# Covering an exposed strand edge on a GspE N-terminal domain

This site posed a mixed chemical problem: a strand edge whose backbone offered hydrogen bonds, beside nonpolar side chains interspersed with charged ones. A partner had to replace water on that surface without stranding polar groups. The target was the type II secretion system protein GspE N-terminal domain-containing protein from Oleomonas cavernae, and the binder was an 80-residue minibinder. All structures and binding effects described here were computed, not measured.

Target sequence: MPGEPVAADRISAYFLRERRAVPVALDDETLTVAVVDPFDATVVDGLRLAARRRVAVEVATASDIEEALARLYAAPGQRPAPSTATPLNSTSPNCVSGPATRR

Starting binder: SPYIYRGGEVIPMPDGGLTIIMELEQGPLIIRAKNPSPSDVRFFIREFRRDLREVRDDPIAARNLRRAIRRVERFLRRLQ

Predicted complex (target, then binder):
């Protein structure tokens, strides 16, 4: 798993948590993403649209993905901050109110 | 709907991983398992066997899928 969010400016944390997917690399042609079920078209097609890239998937366990999501893309107020969790700055919005994505 | 394997490649990697390339209408999908456990590989086989039902009326796809299953089964034997 990556140590920092990958493609955070292209793919919302909400989508990643809903679909249980973790971007692990991005280059000019390809987004590489860790997923549990590489055959789930909903996850892969959504990532293609969001990143405008070819998608390669790496297979990972649900436990590894859920742990990485918690560390990298915590819900507001739950992110482990390297500094203090600052209530003054904690009004960061959740990123997406779009329709539910299915697995 | 799930992706169905109708053709592609099953590639054992030099580092011990497995790469599956699925030919899809929208272009190839690359699936990489860097350090697959035997249960990961059994999951791929089970999903591919399920796909045989979906391609039973397409003899070319069915042959390609059966070939892919054999290649994944060979890879599994090397892990065990």
């Amino acid at each position: 798993m990556p140590g920092e969010p990958v493609a955070a400016d292209r793919i919302s944390a909400y989508f990643l948590r809903e679909r249980r997917a973790v971007p692990v690399a991005l280059d000019d042609e390809t987004l590489t993403v860790a997923v549990v079920d590489p055959f789930d078209a909903t996850v892969v097609d959504g990532l293609r649209l969001a990143a405008r890239r070819r998608v390669a998937v790496e297979v990972a366990t649900a436990s590894d993905i859920e742990e990485a999501l918690a560390r990298l893309y915590a819900a507001p107020g739950q992110r482990p901050a390297p500094s203090t969790a600052t209530p003054l700055n904690s009004t960061s919005p959740n990123c997406v109110s779009g329709p539910a994505t299915r697995r | 709907s799930p992706y169905i394997y109708r053709g592609g490649e099953v590639i054992p990697m030099p580092d011990g991983g497995l790469t599956i390339i699925m030919e899809l209408e929208q272009g190839p999908l690359i699936i990489r398992a860097k350090n697959p456990s035997p249960s990961d590989v059994r999951f791929f086989i089970r999903e591919f066997r399920r796909d045989l039902r979906e391609v039973r009326d397409d003899p070319i796809a069915a042959r390609n899928l059966r070939r892919a299953i054999r290649r994944v089964e060979r890879f599994l034997r090397r892990l065990q």

In the starting model, the binder's third strand paired with the target strand at Val57 and Val59. Its first helix lay against target Phe39, and a loop near its N-terminus reached target Ala41, Val44 and Asp45. Each mutant was made from, and compared with, the best design up to that point, called the working design.

## p.Asp40Leu

Binder Asp40, in the first helix, had no steady contact with the target. The leucine mutant was predicted to bind more tightly and became the working design. Leu40 packed against target Val59, probably providing a nonpolar partner where a carboxylate had been unsuitable.

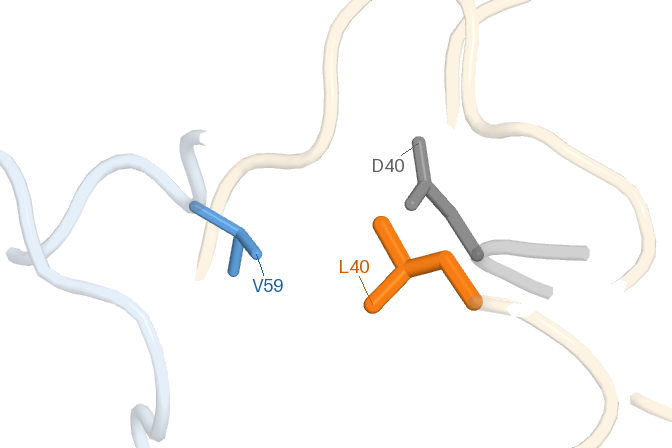
Binder p.Asp40Leu near target Val59, with the old side chain gray, the new one orange and target residues blue. Only one of the repeated predictions is pictured each time, with dashes for its possible hydrogen bonds; a bond that most other predictions lack is treated as absent in the text.

## p.Leu29Ala

Binder Leu29, on the pairing strand, only grazed target Pro38, Val44, Val55 and Val57. With alanine there, the design was a much poorer predicted binder. Ala29 made no lasting target contact. Leucine had probably filled a nonpolar hollow or braced the strand, contributing more than its light contacts suggested.

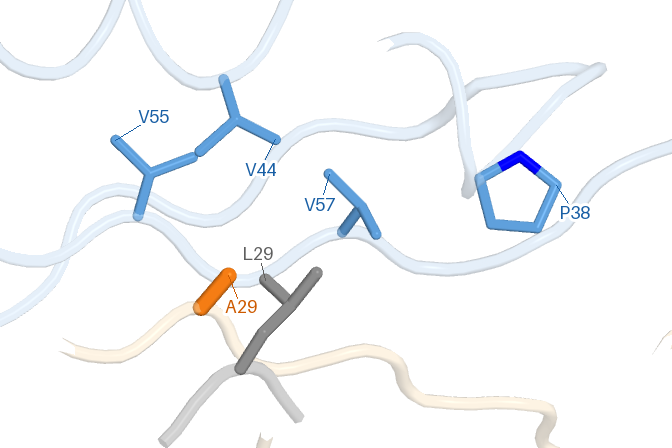
Binder p.Leu29Ala with target Pro38, Val44, Val55 and Val57.

## p.Tyr3Arg, p.Ile31Val and p.Glu47Arg

The binder's loop residue Tyr3 packed on target Phe39, Ala41 and Val44 and hydrogen-bonded to Asp45. Its strand residue Ile31 touched target Pro38, Phe39 and Val57, and its helical Glu47 leaned on Phe39. The combined mutant was predicted to bind more weakly.

Arg3 formed a salt bridge with target Asp45 but approached the like-charged Arg48 and kept only its Ala41 packing. Val31 no longer reached Phe39, although Arg47 did, and binder Phe44 lost target Val59. Reduced nonpolar coverage was a plausible cause, but no mutation could be singled out.

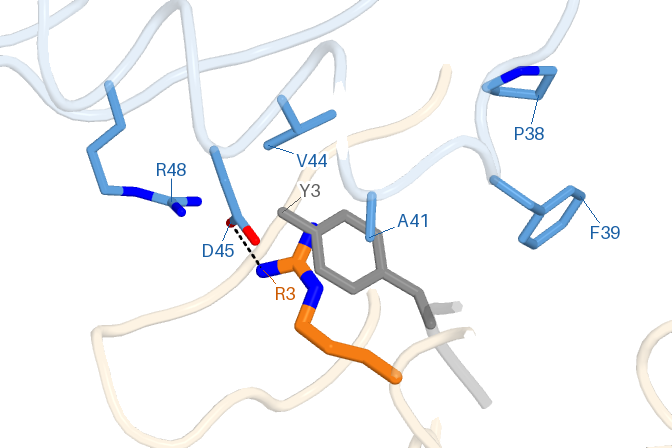
Binder p.Tyr3Arg with target Phe39, Ala41, Val44, Asp45 and Arg48.

## p.Phe43Leu

Binder Phe43 rested on target Phe39 from the first helix. Leucine left predicted binding about the same, and the mutation was not kept. Leu43 had no steady target contact, and binder Phe44 slipped off target Val59. The ring at 43 therefore seemed dispensable, perhaps because other residues still covered Phe39.

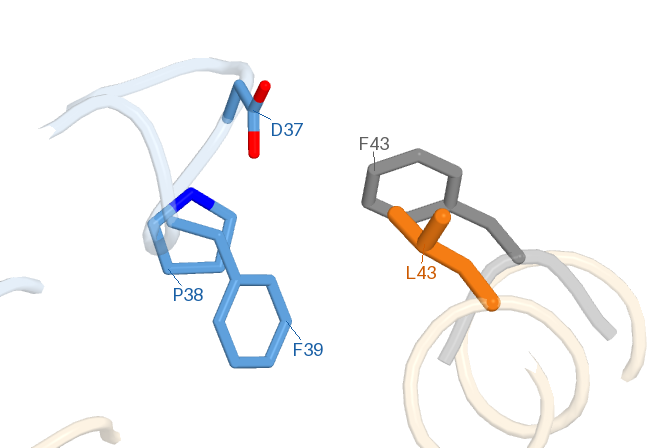
Binder p.Phe43Leu with target Asp37, Pro38 and Phe39.

## p.Phe48Ile

Further along that helix, binder Phe48 also packed on target Phe39. Replacing it with isoleucine gave a poorer predicted binder. Ile48 fell out of contact with the target, although binder Leu29 gained packing on target Val57. Being nonpolar was apparently insufficient here without the ring's reach or shape.

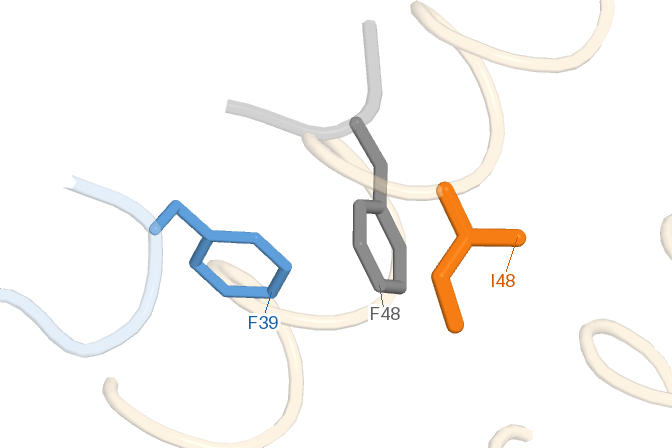
Binder p.Phe48Ile beside target Phe39.

## p.Arg32Asp

Binder Arg32 made backbone hydrogen bonds with target Val57 and Val59; in the starting model it had also formed a salt bridge with Glu58. The aspartate mutant was predicted to bind more weakly. The backbone bonds survived, while binder Phe44 lost target Val59. Repulsion from target Glu58, or aspartate's poor fit to strands, might have explained the decline.

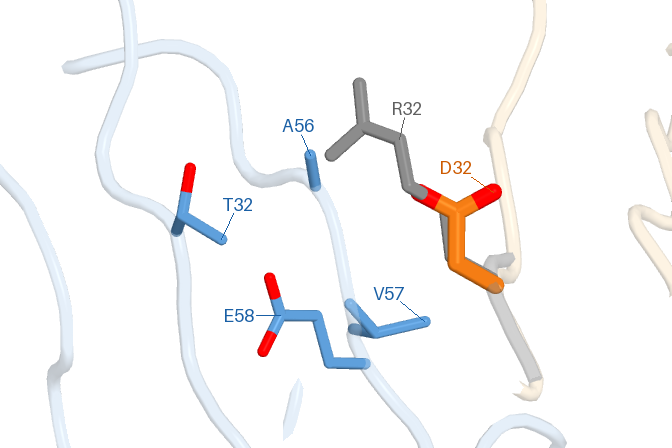
Binder p.Arg32Asp with target Thr32, Ala56, Val57 and Glu58.

## p.Tyr3Phe

This mutation removed only the hydroxyl of binder Tyr3, which lay on target Phe39, Ala41 and Val44 and hydrogen-bonded to Asp45. The result was a better predicted binder and became the working design. Phe3 kept the packing, extended it to Asp45 and made a backbone hydrogen bond with Phe39. The ring may have seated better without a hydroxyl to satisfy.

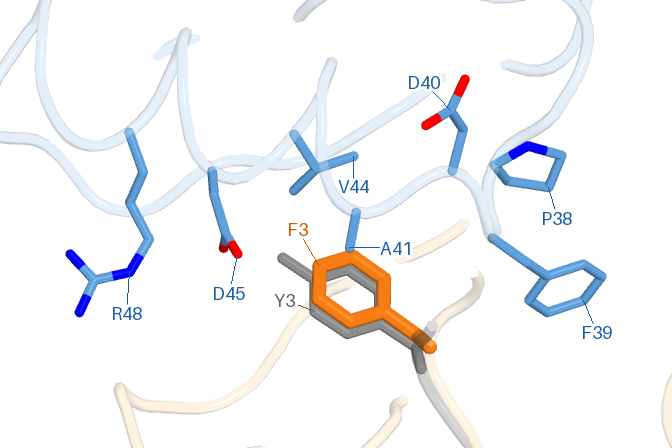
Binder p.Tyr3Phe with target Phe39, Ala41, Val44 and Asp45.

## p.Glu73Arg

Binder Glu73 sat in the second helix, away from the interface. Reversing its charge made no appreciable difference to predicted binding, so glutamate stayed. Arg73 likewise made no steady target contact, which fitted the outcome, though binder Phe3 lost its packing on target Asp45.

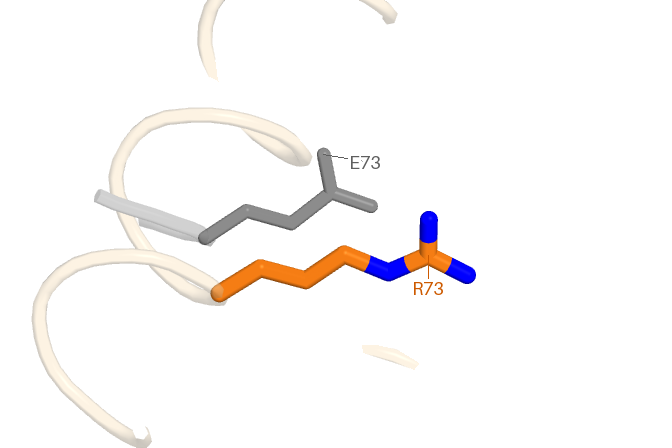
Binder p.Glu73Arg, with no target residue near enough to draw.

## p.Ile30Thr, p.Glu54Ala and p.Val55Ala

Binder Ile30 packed on target Ala56 and hydrogen-bonded through its backbone to Val57. Binder Glu54 and Val55, in the first helix, had no regular target contact. This mutant was predicted to bind more tightly, and all three mutations entered the working design.

Thr30 kept the earlier contacts and added a backbone hydrogen bond with target Val55, while both alanines stayed off the target. Binder Leu29 settled onto target Val57, and Glu47 neared the like-charged Asp37. Binder Met22 lost target Phe39, and Phe3 lost its backbone bond and Asp45 packing. Longer strand pairing might have outweighed these costs, but the threonine was never tested alone.

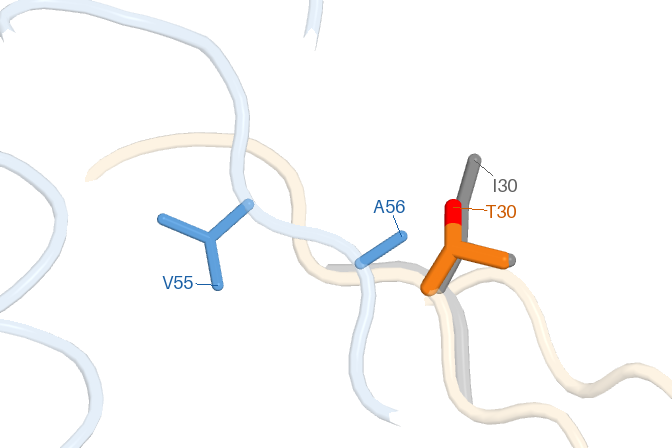
Binder p.Ile30Thr with target Val55 and Ala56.

## p.Tyr5Phe, p.Thr30Ile and p.Ile31Glu

The binder's loop residue Tyr5 brushed target Phe39. Its Thr30 paired with target Val55 and Val57 and touched Ala56, while its Ile31 packed on Pro38, Phe39 and Val57. The mutant was a far poorer predicted binder, and its position on the target could not be modelled reliably. Putting a carboxylate into the nonpolar environment of position 31 was the likeliest cause, though this was not isolated.

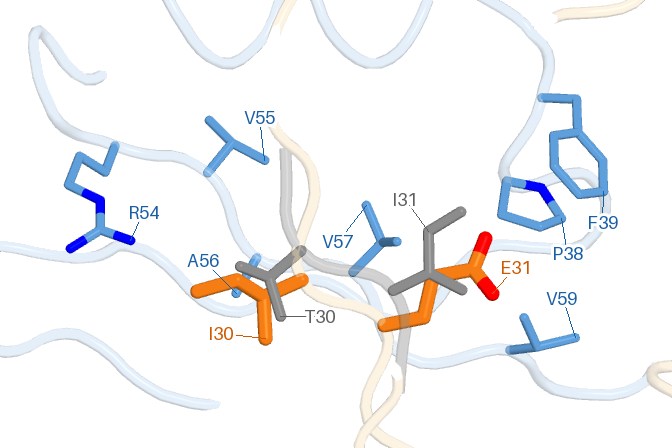
Binder p.Ile31Glu and p.Thr30Ile with target Pro38, Phe39, Val55, Ala56 and Val57.

## p.Phe44Tyr

From the first helix, binder Phe44 spanned target Phe39 and Val59. Given a hydroxyl, the design was predicted to bind much more weakly. Tyr44 kept Phe39 but lost Val59, even as binder Arg32 formed a salt bridge with target Glu58 and Glu47 moved away from Asp37. The Val59 contact had vanished harmlessly with p.Phe43Leu, so crowding or burial of the hydroxyl seemed the likelier problem.

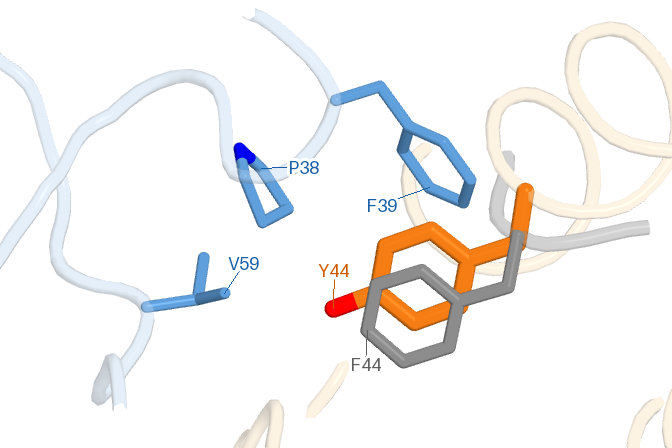
Binder p.Phe44Tyr with target Pro38, Phe39 and Val59.

## p.Phe48Glu

Binder Phe48, still against target Phe39, was here exchanged for an acidic residue. The mutant was a much poorer predicted binder. Yet Glu48 touched Phe39, binder Met22 regained it, and binder Ala33 reached target Val59. The contacts alone did not explain the decline; stripping water from a charge beside a nonpolar ring was a plausible cost.

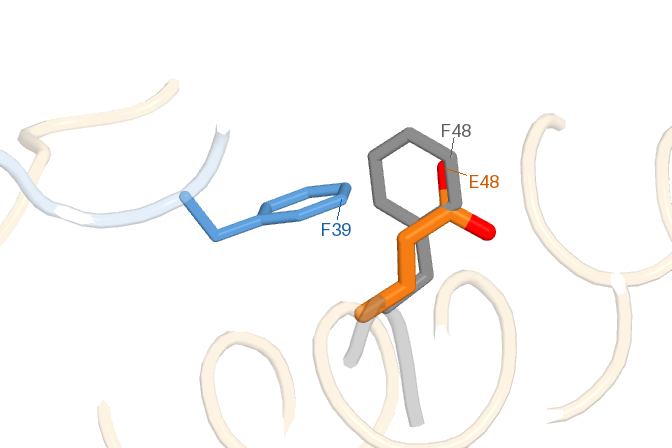
Binder p.Phe48Glu beside target Phe39.

## p.Tyr5Thr, p.Phe44Val and p.Phe48Arg

Binder Tyr5 skimmed target Phe39, Phe44 packed on Phe39 and Val59, and Phe48 packed on Phe39. With all three rings replaced, the design was predicted to bind far more weakly. No dependable bound arrangement emerged. Dismantling the aromatic cover around Phe39 was probably responsible, although each mutation's share remained unknown.

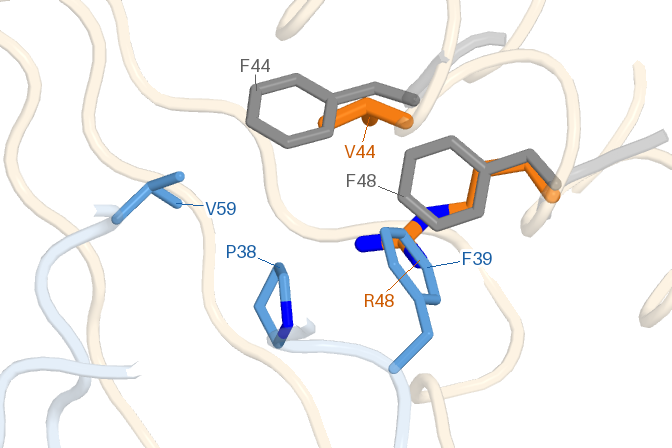
Binder p.Phe44Val and p.Phe48Arg, overlaid on the earlier design's pose, with target Pro38, Phe39 and Val59.

## p.Phe3Tyr, p.Leu40Met and p.Phe43Arg

Binder Phe3 packed on target Phe39 and Ala41, Leu40 packed on Val59, and Phe43 lightly met Asp37, Pro38 and Phe39. Together, these mutations made a much poorer predicted binder.

Tyr3 kept the same partners, but Met40 only grazed Phe39 and Val59. Arg43 packed on Phe39 and formed a salt bridge with Asp37, from which binder Glu47 withdrew. Binder Arg32 paired with target Glu58, and Ala33 reached Val59. However, binder Phe44 lost Val59 and Phe48 lost Phe39. The salt bridges apparently could not offset the loosened packing.

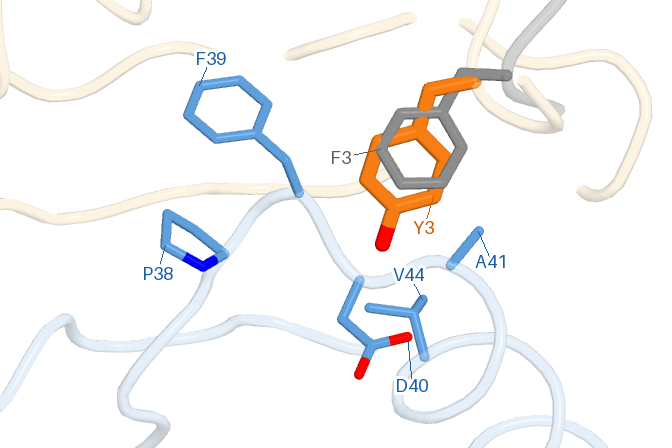
Binder p.Phe3Tyr with target Pro38, Phe39, Ala41 and Val44.

## p.Pro2Tyr, p.Leu40Val and p.Arg50Gln

The binder's loop residue Pro2 had no steady target contact, its Leu40 packed on target Val59, and its helical Arg50 brushed Phe39. This mutant was predicted to bind much more weakly. Tyr2 just reached target Ala41, Val40 barely met Val59, and Gln50 made no steady contact. Binder Ala33 gained Val59, and Glu47 left target Asp37. Valine's shorter reach and lower helix preference were suspects, but the other mutations might have contributed.

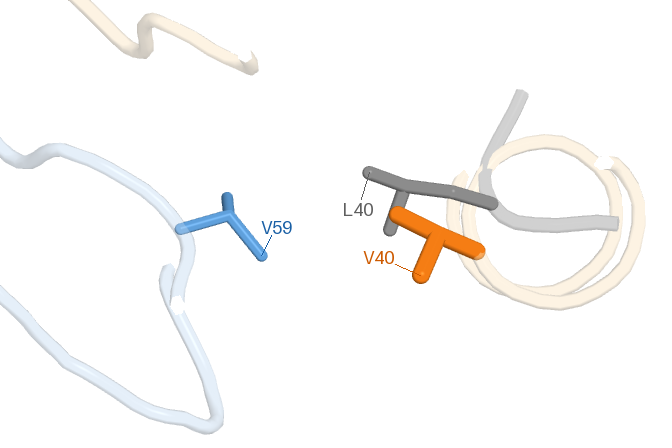
Binder p.Leu40Val near target Val59.

## p.Arg50Glu

Binder Arg50, with its glancing contact on target Phe39, was now changed alone. Predicted binding was essentially unchanged, and arginine was retained. Glu50 made no steady target contact, and binder Glu47 no longer crowded target Asp37. Position 50 thus seemed peripheral and less likely to have caused the preceding decline.

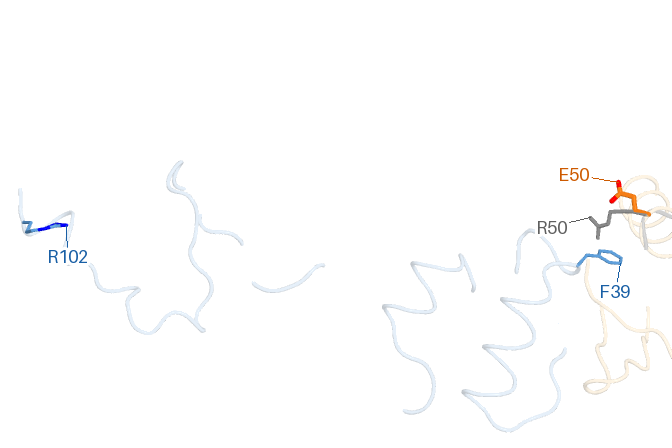
Binder p.Arg50Glu with target Phe39 and Arg102.

## The resulting design

The best design carried p.Tyr3Phe, p.Ile30Thr, p.Asp40Leu, p.Glu54Ala and p.Val55Ala. It was predicted to bind far more tightly than the starting binder, with a confidently modelled interface.

Final binder: SPFIYRGGEVIPMPDGGLTIIMELEQGPLTIRAKNPSPSLVRFFIREFRRDLRAARDDPIAARNLRRAIRRVERFLRRLQ

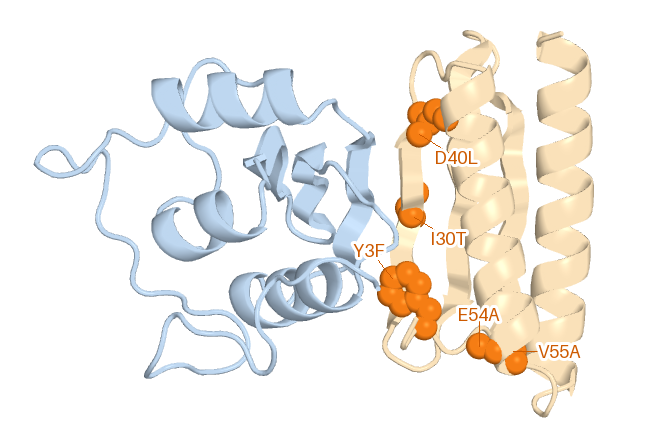
The final complex, with the target pale blue, the binder pale orange and side chains that differed from the start as orange spheres.

## What the predictions favored

The predictions favored strand pairing backed by close nonpolar packing. Binder Thr30 and Arg32 hydrogen-bonded through their backbones to target Val55, Val57 and Val59, while the backbones of binder Gly27 and Pro28 engaged target Arg48. On that binder strand, position 29 preferred leucine to alanine, and 32 preferred arginine to aspartate. Isoleucine at 31 and threonine at 30 were supported only by combined mutants.

Around target Phe39 and Val59, the favored side chains were phenylalanine at binder positions 3, 44 and 48 and leucine at 40. Binder positions 43, 50 and 73 each tolerated a substitution. The changes to avoid were hydroxyls on the rings at 3 and 44, smaller or charged residues at 48, and probably any charge at 31. No mutant that gained a salt bridge while giving up nonpolar packing was a better predicted binder.